User: What is the target?

Model: It is an mRNA interferase from Gammaproteobacteria, possibly just one domain of it.

Target sequence: MRRGDIWLARLNPNTGAEIGKVRPVVILLAQRYLDAGSPVVMIAPLTTQFWPGMTALRIAVPQRGRLLKDSFVALEQTRALDRSRFGDTRLAELSADEMQILDRQLMAMFGMVIAPH

User: Where does this antibody Fv sit on it? The starting sequences are: VH: DVQLQESGPSLVKPSQTLSLTCSVTGDSITKNGYSWIRKFPGNRLEYMGYVYNKGRSYYNPSLKSRISITRDTSKNQYYLDLNSVTTEDTATYYCANVLMIYWGQGTLVTVSA VL: DIVLTQSPATLSVTPGNSVSLSCRASQSVGNIVHWYQQKSHESPRLLIKYRNKLASGIPSRFRGRGRGTRFRLSINSVETEDFGMYFCQQLYGDTVTFGGGTKLEIK

Computed backbone of the complex, before any changes:
């Protein structure tokens, strides 16, 4: 399991506007903690739903590998999952370039000041 | 395949309401959002707005006092109403899905006395 | 408001030559950036989705690239059917804007 991987995971139970069911998720936890065997993994789920008012909270992930539909990372749905929620199958991965875009939008979502590089 | 078709009058008088219909086939409008876009003479495109299935909407601020986008889920149709039109509203009007991957054929609406 | 500035406004090219069209955003935008072709009396045709993914049925001579504030559409070996208007579009946040367009015409 690596940061930027897309895995299938169980998200239930969920409440209200939370994304539930079994869904693709992108791994967000820093690699050093994944390698150290953290029992909890930070993730954001993927969704096929989109509308313009949510684009700052969405990263497009065109279909690839075992991800069969164009999807969007739902950044506002970022949560911690126990490792037991993950299936056995890695579906795909984000490119380094896509992870750079994700990291910038994730920091902005948390209200962090992003310095130009 | 998703298909979109605009319909309505081709001529509207100033001060009247421009009313257009978008008929959607191959998708349920209860699950997806749809938008209106217009193209002016001189090739400028303007996004007008959208309505989504959970009461989410957006109207371009330049139009927000005059525009209404509504839907009828039983007919699988979207509607545009643009009030108090002037000759500056003469354009080709398109409906499209919210991602603007699928577009209708467009309908030219002329506003003239 | 996010402004998309396309340049040049008009580009004259001999068929067989290659071109590159520019789209600049007034602020950084995500990766939901599309490119459209529009010929006279036709609806916009999606060429490139998500800045760099070729849309279904589009010839491989079209290529999109860019991120942040700078996006480009390249056309290798322009064909006579490629003449027309080209628009970039962004869908960042709650704003949706189009560029002013580039007219590709025969030299």

Model: The site spans the target's loop from Phe50 to Ala56, a neighboring patch around Ala60, Pro62, Asp70 and Phe72, and a helix bearing Asp97. VH covers part of the loop, while VL reaches all three regions. The structures and binding effects discussed here may be plausible, but all are computed and none is measured.

Numbering runs sequentially along each chain. Antibody residues carry a VH or VL label, and unlabelled residues are the target's. Each variant is compared with the parent, the best design so far.

User: What happens with VL Asn31 to Phe, Leu91 to Glu and Tyr92 to Pro?

Model: The variant is predicted to impair binding severely. In the parent, VL Asn31 in CDR-L1 hydrogen-bonds to the Ala60 backbone, while VL Leu91 and Tyr92 in CDR-L3 lie against Phe50 and Ala56, respectively. No reliable pose emerges, so any reason is an inference: Phe lacks the amide, Glu puts charge beside a nonpolar ring, and Pro constrains the loop.

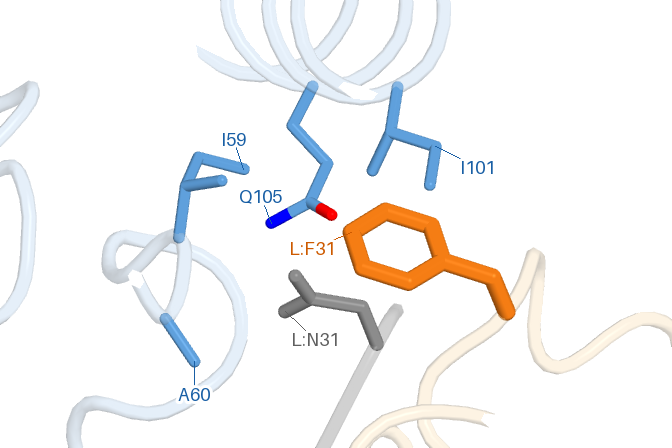
VL Asn31 to Phe, overlaid on the parent's pose near Ile59, Ala60 and Ile101, with the old side chain gray, the new one orange and target residues blue. These views use one predicted model apiece and draw its polar contacts as dashes; only those that persist from model to model count as bonds in the text.

User: How about VH Tyr50 to Asp, with VL Tyr50 to Gly, Leu91 to Phe and Gly93 to Lys?

Model: These are predicted to impair binding greatly. The variant has no dependable placement, and it gives up two rings: VH Tyr50 in CDR-H2 rests on Pro52, and VL Tyr50 in CDR-L2 spans Ala60, Pro62, Asp70 and Phe72. Losing that surface may matter, as may adding bulk to CDR-L3.

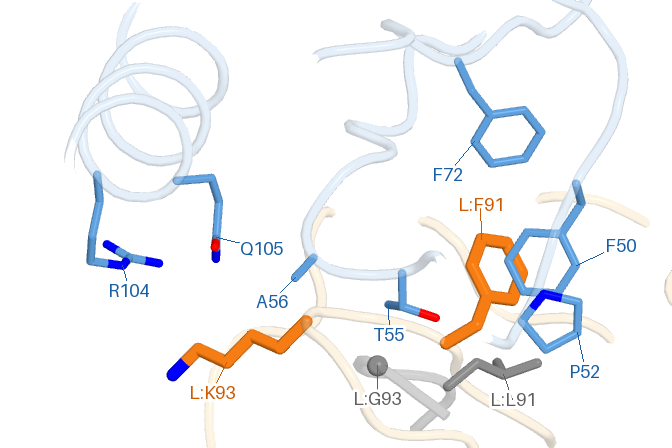
VL Leu91 to Phe and Gly93 to Lys, with the target's Phe50, Pro52, Thr55 and Ala56.

User: And VL Leu91 to Pro with Val96 to Phe?

Model: The pair is predicted to impair binding sharply. The parent's VL Val96 meets Pro52, and the VL Leu91 backbone hydrogen-bonds to Thr55. Proline could distort this stretch of CDR-L3, but the variant's pose is too uncertain to tell.

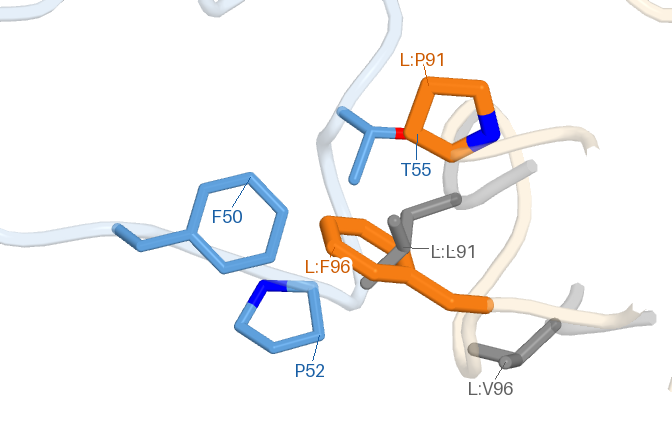
VL Leu91 to Pro and Val96 to Phe, beside the target's Phe50, Pro52 and Thr55.

User: What about VL Ile32 to Val, Tyr92 to Ile and Gly93 to Leu?

Model: Again the mutations are predicted to impair binding heavily, with no trustworthy pose. VL Ile32 in CDR-L1 touches Phe50, Thr55 and Phe72, and Val offers less to fill that space. VL Gly93 skims the loop from Gly53 to Ala56, where Leu may not fit.

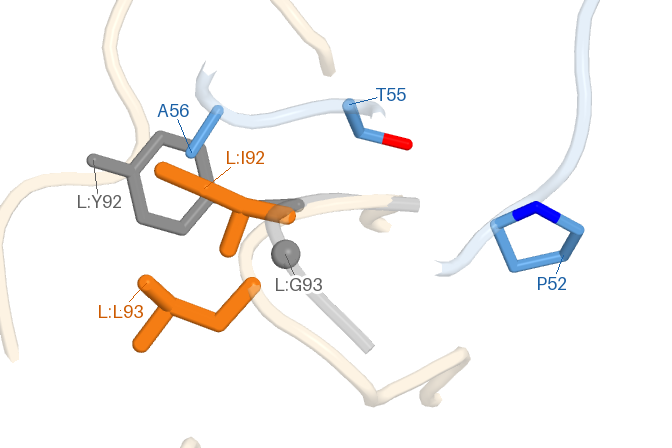
VL Gly93 to Leu and Tyr92 to Ile, overlaid on the parent's pose near Pro52, Thr55 and Ala56.

User: What do VH Asn53 to Leu, VH Val98 to Ile and VL Lys53 to Ser do?

Model: Together they are predicted to improve binding, and this variant becomes the parent. VH Ile98 in CDR-H3 keeps the contacts with Phe50 and Pro52, and its extra carbon may fill the space better. VH Leu53 now grazes Gln49, and VL Ser53 still meets Pro62. The contacts change too little to single out a cause.

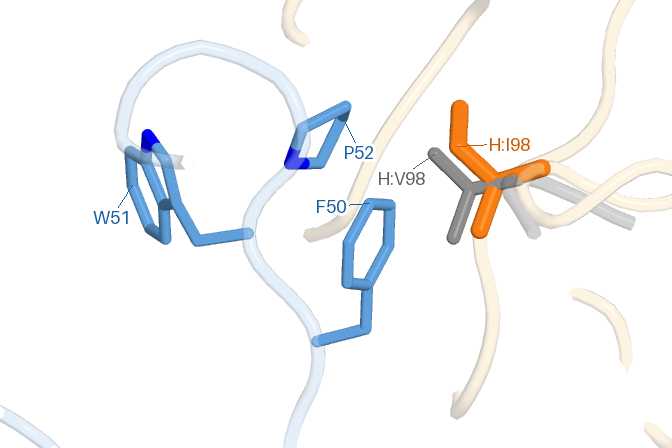
VH Val98 to Ile, with the target's Phe50, Trp51 and Pro52.

User: How does VL Asn31 to His fare with Gly93 to Val?

Model: It is predicted to impair binding substantially. VL His31 keeps the bond to Ala60 and adds Ile59 and Ile101, while VL Val93 gains a backbone bond to Gly53. However, VL Ile32 leaves Phe72, and the backbones of VL Leu91 and Tyr92 lose their bonds to Thr55. The local gains seem to cost the neighbors their fit.

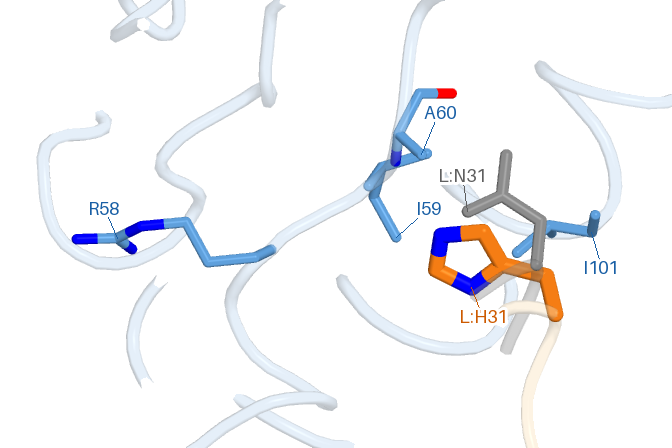
VL Asn31 to His, near the target's Ile59, Ala60 and Ile101.

User: Suppose VL Tyr50 goes to Thr and VL Tyr92 to Ser?

Model: That is predicted to impair binding by a wide margin. VL Thr50 retains Ala60 and Pro62 but cannot reach Asp70 or Phe72. VL Ser92 only brushes Thr55, where Tyr made a backbone bond and also covered Ala56 and Gln105. VL Ile32 loses Phe72 too, and a new bond from VL Asp94 to Gly53 apparently cannot compensate.

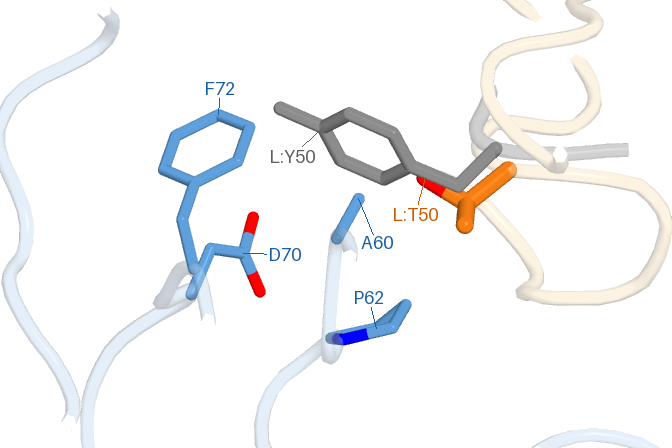
VL Tyr50 to Thr, with the target's Ala60, Pro62, Asp70 and Phe72.

User: What of VH Tyr52 to Leu and Ile98 to Trp, plus VL Ser53 to Met and Gly93 to Leu?

Model: The set is predicted to impair binding drastically, leaving the pose unresolved. The parent's VH Tyr52 in CDR-H2 hydrogen-bonds to Gln49 and the Phe50 backbone while lying against Trp51 and Pro52. Leu has neither its ring nor its hydroxyl, and the three enlarged side chains could crowd the interface.

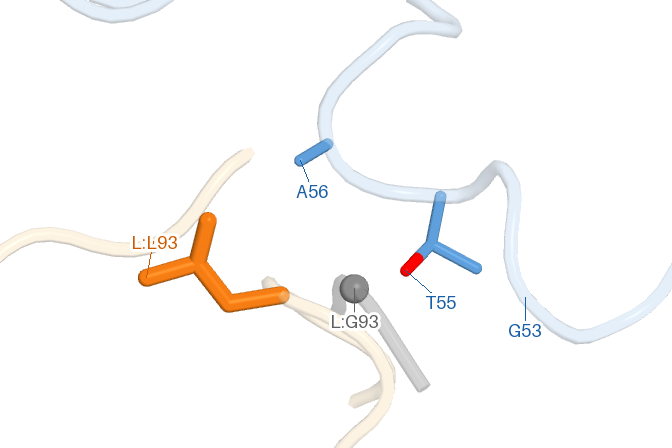
VL Gly93 to Leu, beside the target's Gly53, Thr55 and Ala56.

User: And VH Tyr52 to Asn with VL Asp94 to Ala?

Model: Both together are predicted to impair binding strongly. VH Asn52 holds none of the tyrosine's contacts, and VH Ile98 shifts from Phe50 to Trp51, although VH Tyr50 gains a bond to the Pro52 backbone. VL position 94 is marginal before and after, so the lost tyrosine is the likelier cause.

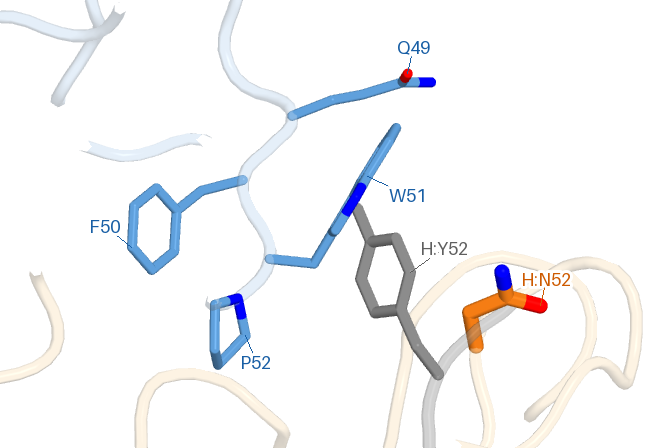
VH Tyr52 to Asn, with the target's Gln49, Phe50, Trp51 and Pro52.

User: What comes of VL Gly30 to Asn and Ile32 to Phe?

Model: They are predicted to improve binding, and both carry forward. VL Asn30 settles against Ile101, which Gly only grazed. Where the parent's VL Ile32 meets Thr55 and Phe72, Phe also reaches Phe50, Arg58 and Ala60. A broad ring plausibly suits this partly aromatic surface, even though VL Leu91 and Gly93 lose their backbone bonds to Thr55.

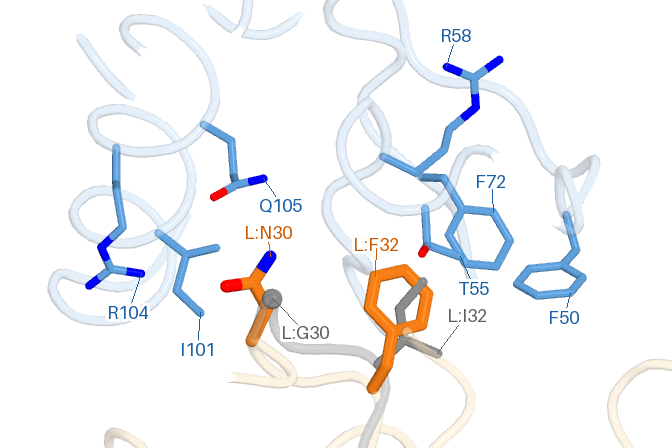
VL Ile32 to Phe and Gly30 to Asn, near the target's Phe50, Thr55, Arg58, Phe72 and Ile101.

User: How about VL Ser28 to Tyr, Leu91 to Tyr and Tyr92 to Thr?

Model: This variant is predicted to impair binding. VL Tyr28 gains Arg104 and His117, and VL Tyr91 presses on Phe50, Pro52 and Thr55. Yet VL Thr92 loses Ala56 and the backbone bond to Thr55, while VL Asn30 and Asn31 leave Ile101. The new contacts appear not to repay those losses.

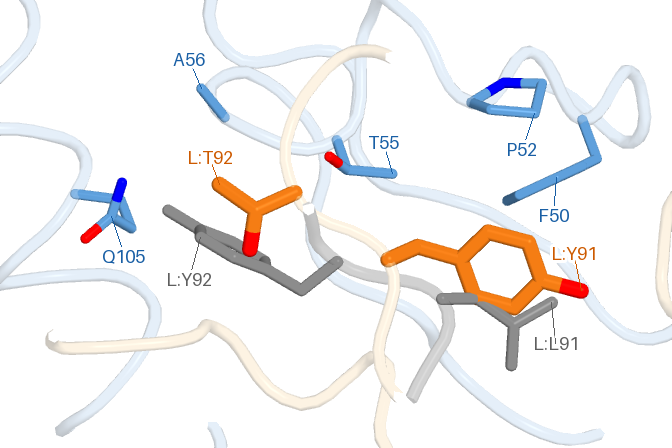
VL Tyr92 to Thr and Leu91 to Tyr, with the target's Phe50, Pro52, Thr55 and Ala56.

User: What about VH Leu53 to Lys, VH Arg56 to Lys and VL Ser53 to Thr?

Model: Though mostly conservative, they are predicted to impair binding. VH Lys53 gains a hydrogen bond to Gln49, VH Lys56 drops a faint touch on Pro52, and VL Thr53 stays on Pro62. VL Lys49 fits less closely against Asp70, but these small shifts do not clearly explain the result.

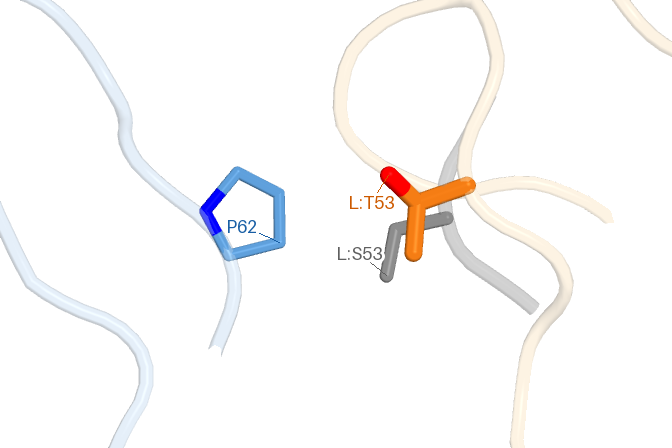
VL Ser53 to Thr, next to the target's Pro62.

User: And VH Tyr52 to Thr with VL Lys49 to Ile?

Model: The combination is predicted to impair binding severely. In the parent, VH Tyr52 bonds to the Phe50 backbone and framework residue VL Lys49 forms a salt bridge with Asp70. Thr is probably too short and Ile has no charge, although no settled pose shows the consequences.

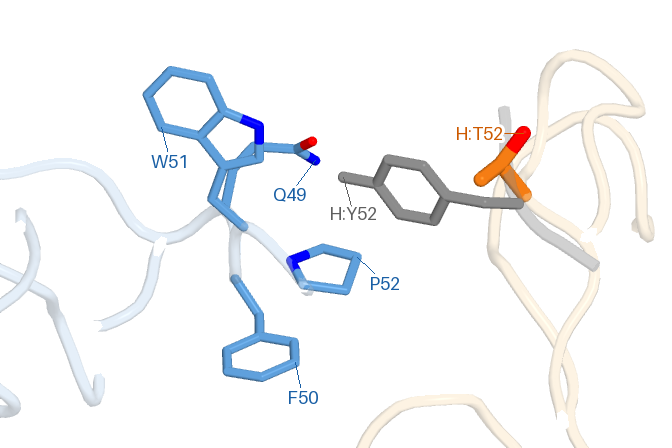
VH Tyr52 to Thr, overlaid on the parent's pose near Gln49, Phe50, Trp51 and Pro52.

User: What follows from VH Tyr52 to Leu and Ile98 to Tyr, with VL Tyr50 to Asn and Tyr92 to Trp?

Model: They are predicted to impair binding greatly, and the Fv finds no convincing position. The mutations replace the tyrosines covering Pro52, Phe72 and Ala56 all at once and put a larger residue against Phe50, so blame cannot be apportioned.

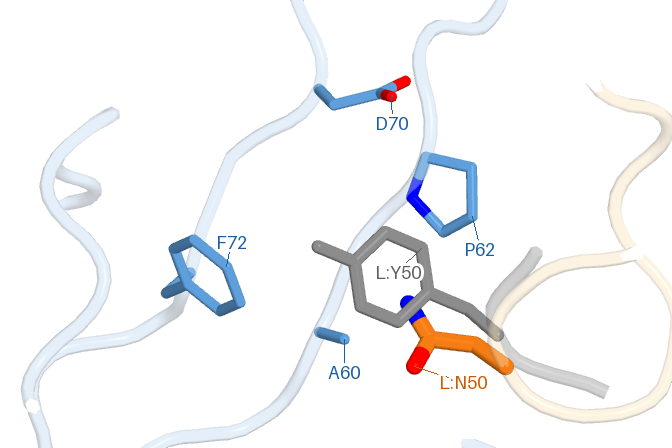
VL Tyr50 to Asn, overlaid on the parent's pose near Ala60, Pro62, Asp70 and Phe72.

User: How do VH Tyr52 to Arg and Arg56 to Lys fare alongside VL Ser28 to Ala and Leu91 to Phe?

Model: These are predicted to impair binding. VH Arg52 merely brushes Trp51, giving up Pro52 and the bond to Phe50, which suggests length cannot substitute for the tyrosine's shape. VL Phe91 gains on Phe50, but VH Lys56 and VL Ala28 make no lasting contact, and VL Asn31 leaves Ile101.

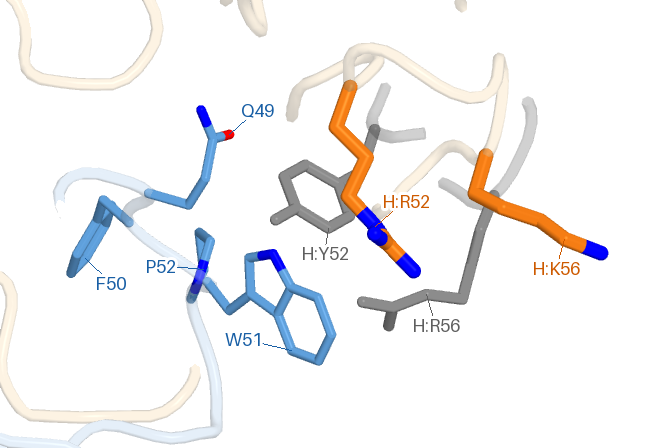
VH Tyr52 to Arg and Arg56 to Lys, with the target's Gln49, Phe50, Trp51 and Pro52.

User: What about VH Lys31 to Ser and Arg56 to Lys, with VL Asn52 to Ser and Val96 to Phe?

Model: The group is predicted to improve binding and becomes the parent. VL Val96 had no stable contact left, whereas Phe reaches Phe50. The other three positions touch the target faintly or not at all, so the aromatic contact is a likely, though unisolated, contributor. VL Phe96 also appeared in the poorly rated variant with VL Pro91, so the proline or that earlier background may have been the problem.

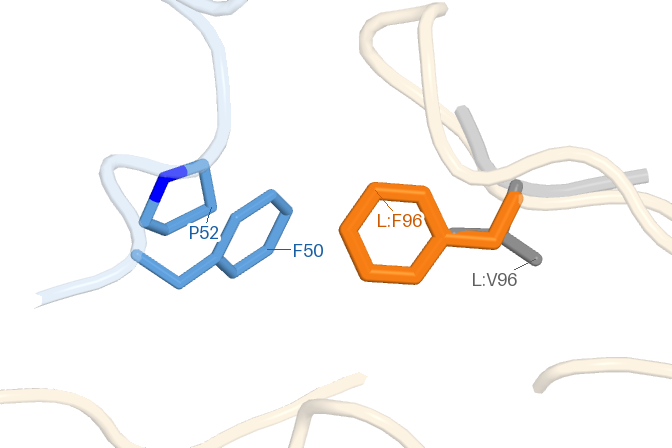
VL Val96 to Phe, beside the target's Phe50 and Pro52.

User: And VH Ser31 to Leu and Ile98 to His, with VL Phe32 to Tyr and Phe96 to Trp?

Model: That variant is predicted to impair binding sharply. VL Tyr32 adds a bond to the Arg58 backbone, and VL Trp96 adds Pro52. But VH His98 loses Pro52 and scarcely meets Phe50, VH Tyr52 loses its bond to Phe50, and VH Leu31 sits clear. A polar ring may be a poor substitute for Ile against these nonpolar residues.

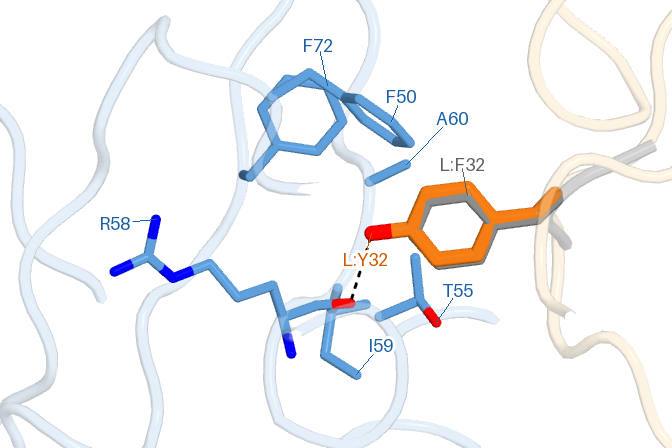
VL Phe32 to Tyr, with the target's Phe50, Thr55, Arg58, Ala60 and Phe72.

User: What happens with VL Lys49 to Tyr, Tyr50 to Val and Tyr92 to His?

Model: They are predicted to impair binding heavily, with no credible pose. The mutations remove the charge paired with Asp70, shrink the side chain covering Ala60, Pro62 and Phe72, and alter the ring on Thr55 and Ala56. Any of these could contribute.

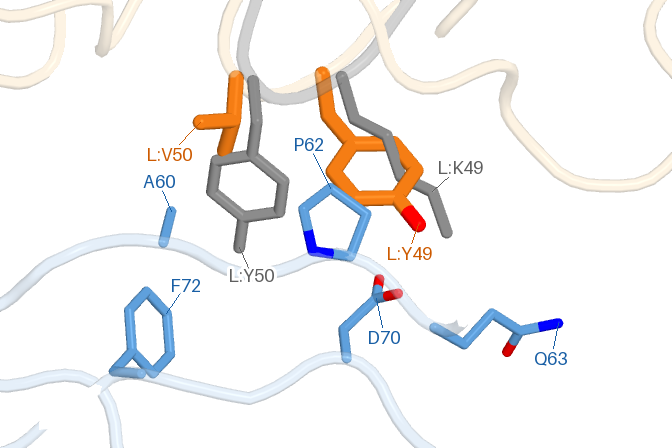
VL Tyr50 to Val and Lys49 to Tyr, overlaid on the parent's pose near Ala60, Pro62, Asp70 and Phe72.

User: Which design is best overall?

Model: It is the one carrying VH Ser31, Leu53, Lys56 and Ile98, with VL Asn30, Phe32, Ser52, Ser53 and Phe96. It is predicted to bind far better than the start, and its interface is modelled with confidence.

Final sequences: VH: DVQLQESGPSLVKPSQTLSLTCSVTGDSITSNGYSWIRKFPGNRLEYMGYVYLKGKSYYNPSLKSRISITRDTSKNQYYLDLNSVTTEDTATYYCANILMIYWGQGTLVTVSA VL: DIVLTQSPATLSVTPGNSVSLSCRASQSVNNFVHWYQQKSHESPRLLIKYRSSLASGIPSRFRGRGRGTRFRLSINSVETEDFGMYFCQQLYGDTFTFGGGTKLEIK

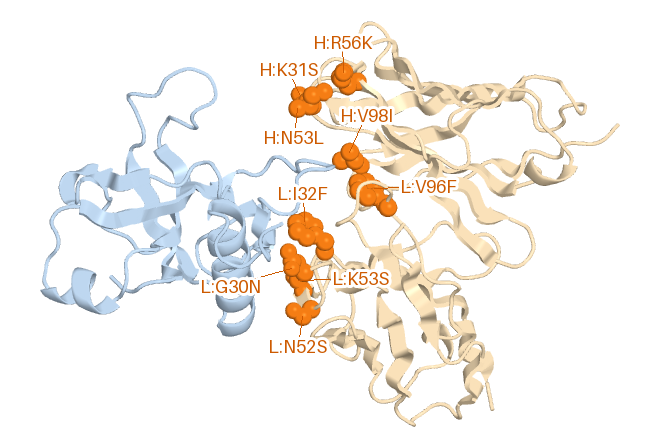
The final complex, with the target pale blue, the binder pale orange and side chains that differ from the start as orange spheres.

User: What does this target want from a binder?

Model: The predictions favor nonpolar cover around the target's Phe50 and Pro52, supplied by aliphatic VH Ile98 and Leu99 and aromatic VH Tyr50, VL Phe32 and VL Phe96. They favor Tyr at VH 52 to bond to the Phe50 backbone, at VL 50 to span Ala60, Pro62 and Phe72, and at VL 92 to cover Thr55 and Ala56. Around that core, VL Asn30 and Asn31 meet Ile101, with the latter bonding to the Ala60 backbone, and positive VL Lys49 and Arg51 pair with Asp70 and Asp97.

They disfavor variants that replace those tyrosines, VL Leu91 or VL Lys49, add a side chain at VL Gly93, or put a ring at VH 98. Every mutation came in company, so these are patterns rather than isolated effects. Extra contacts tend to be favored when the existing core stays in place.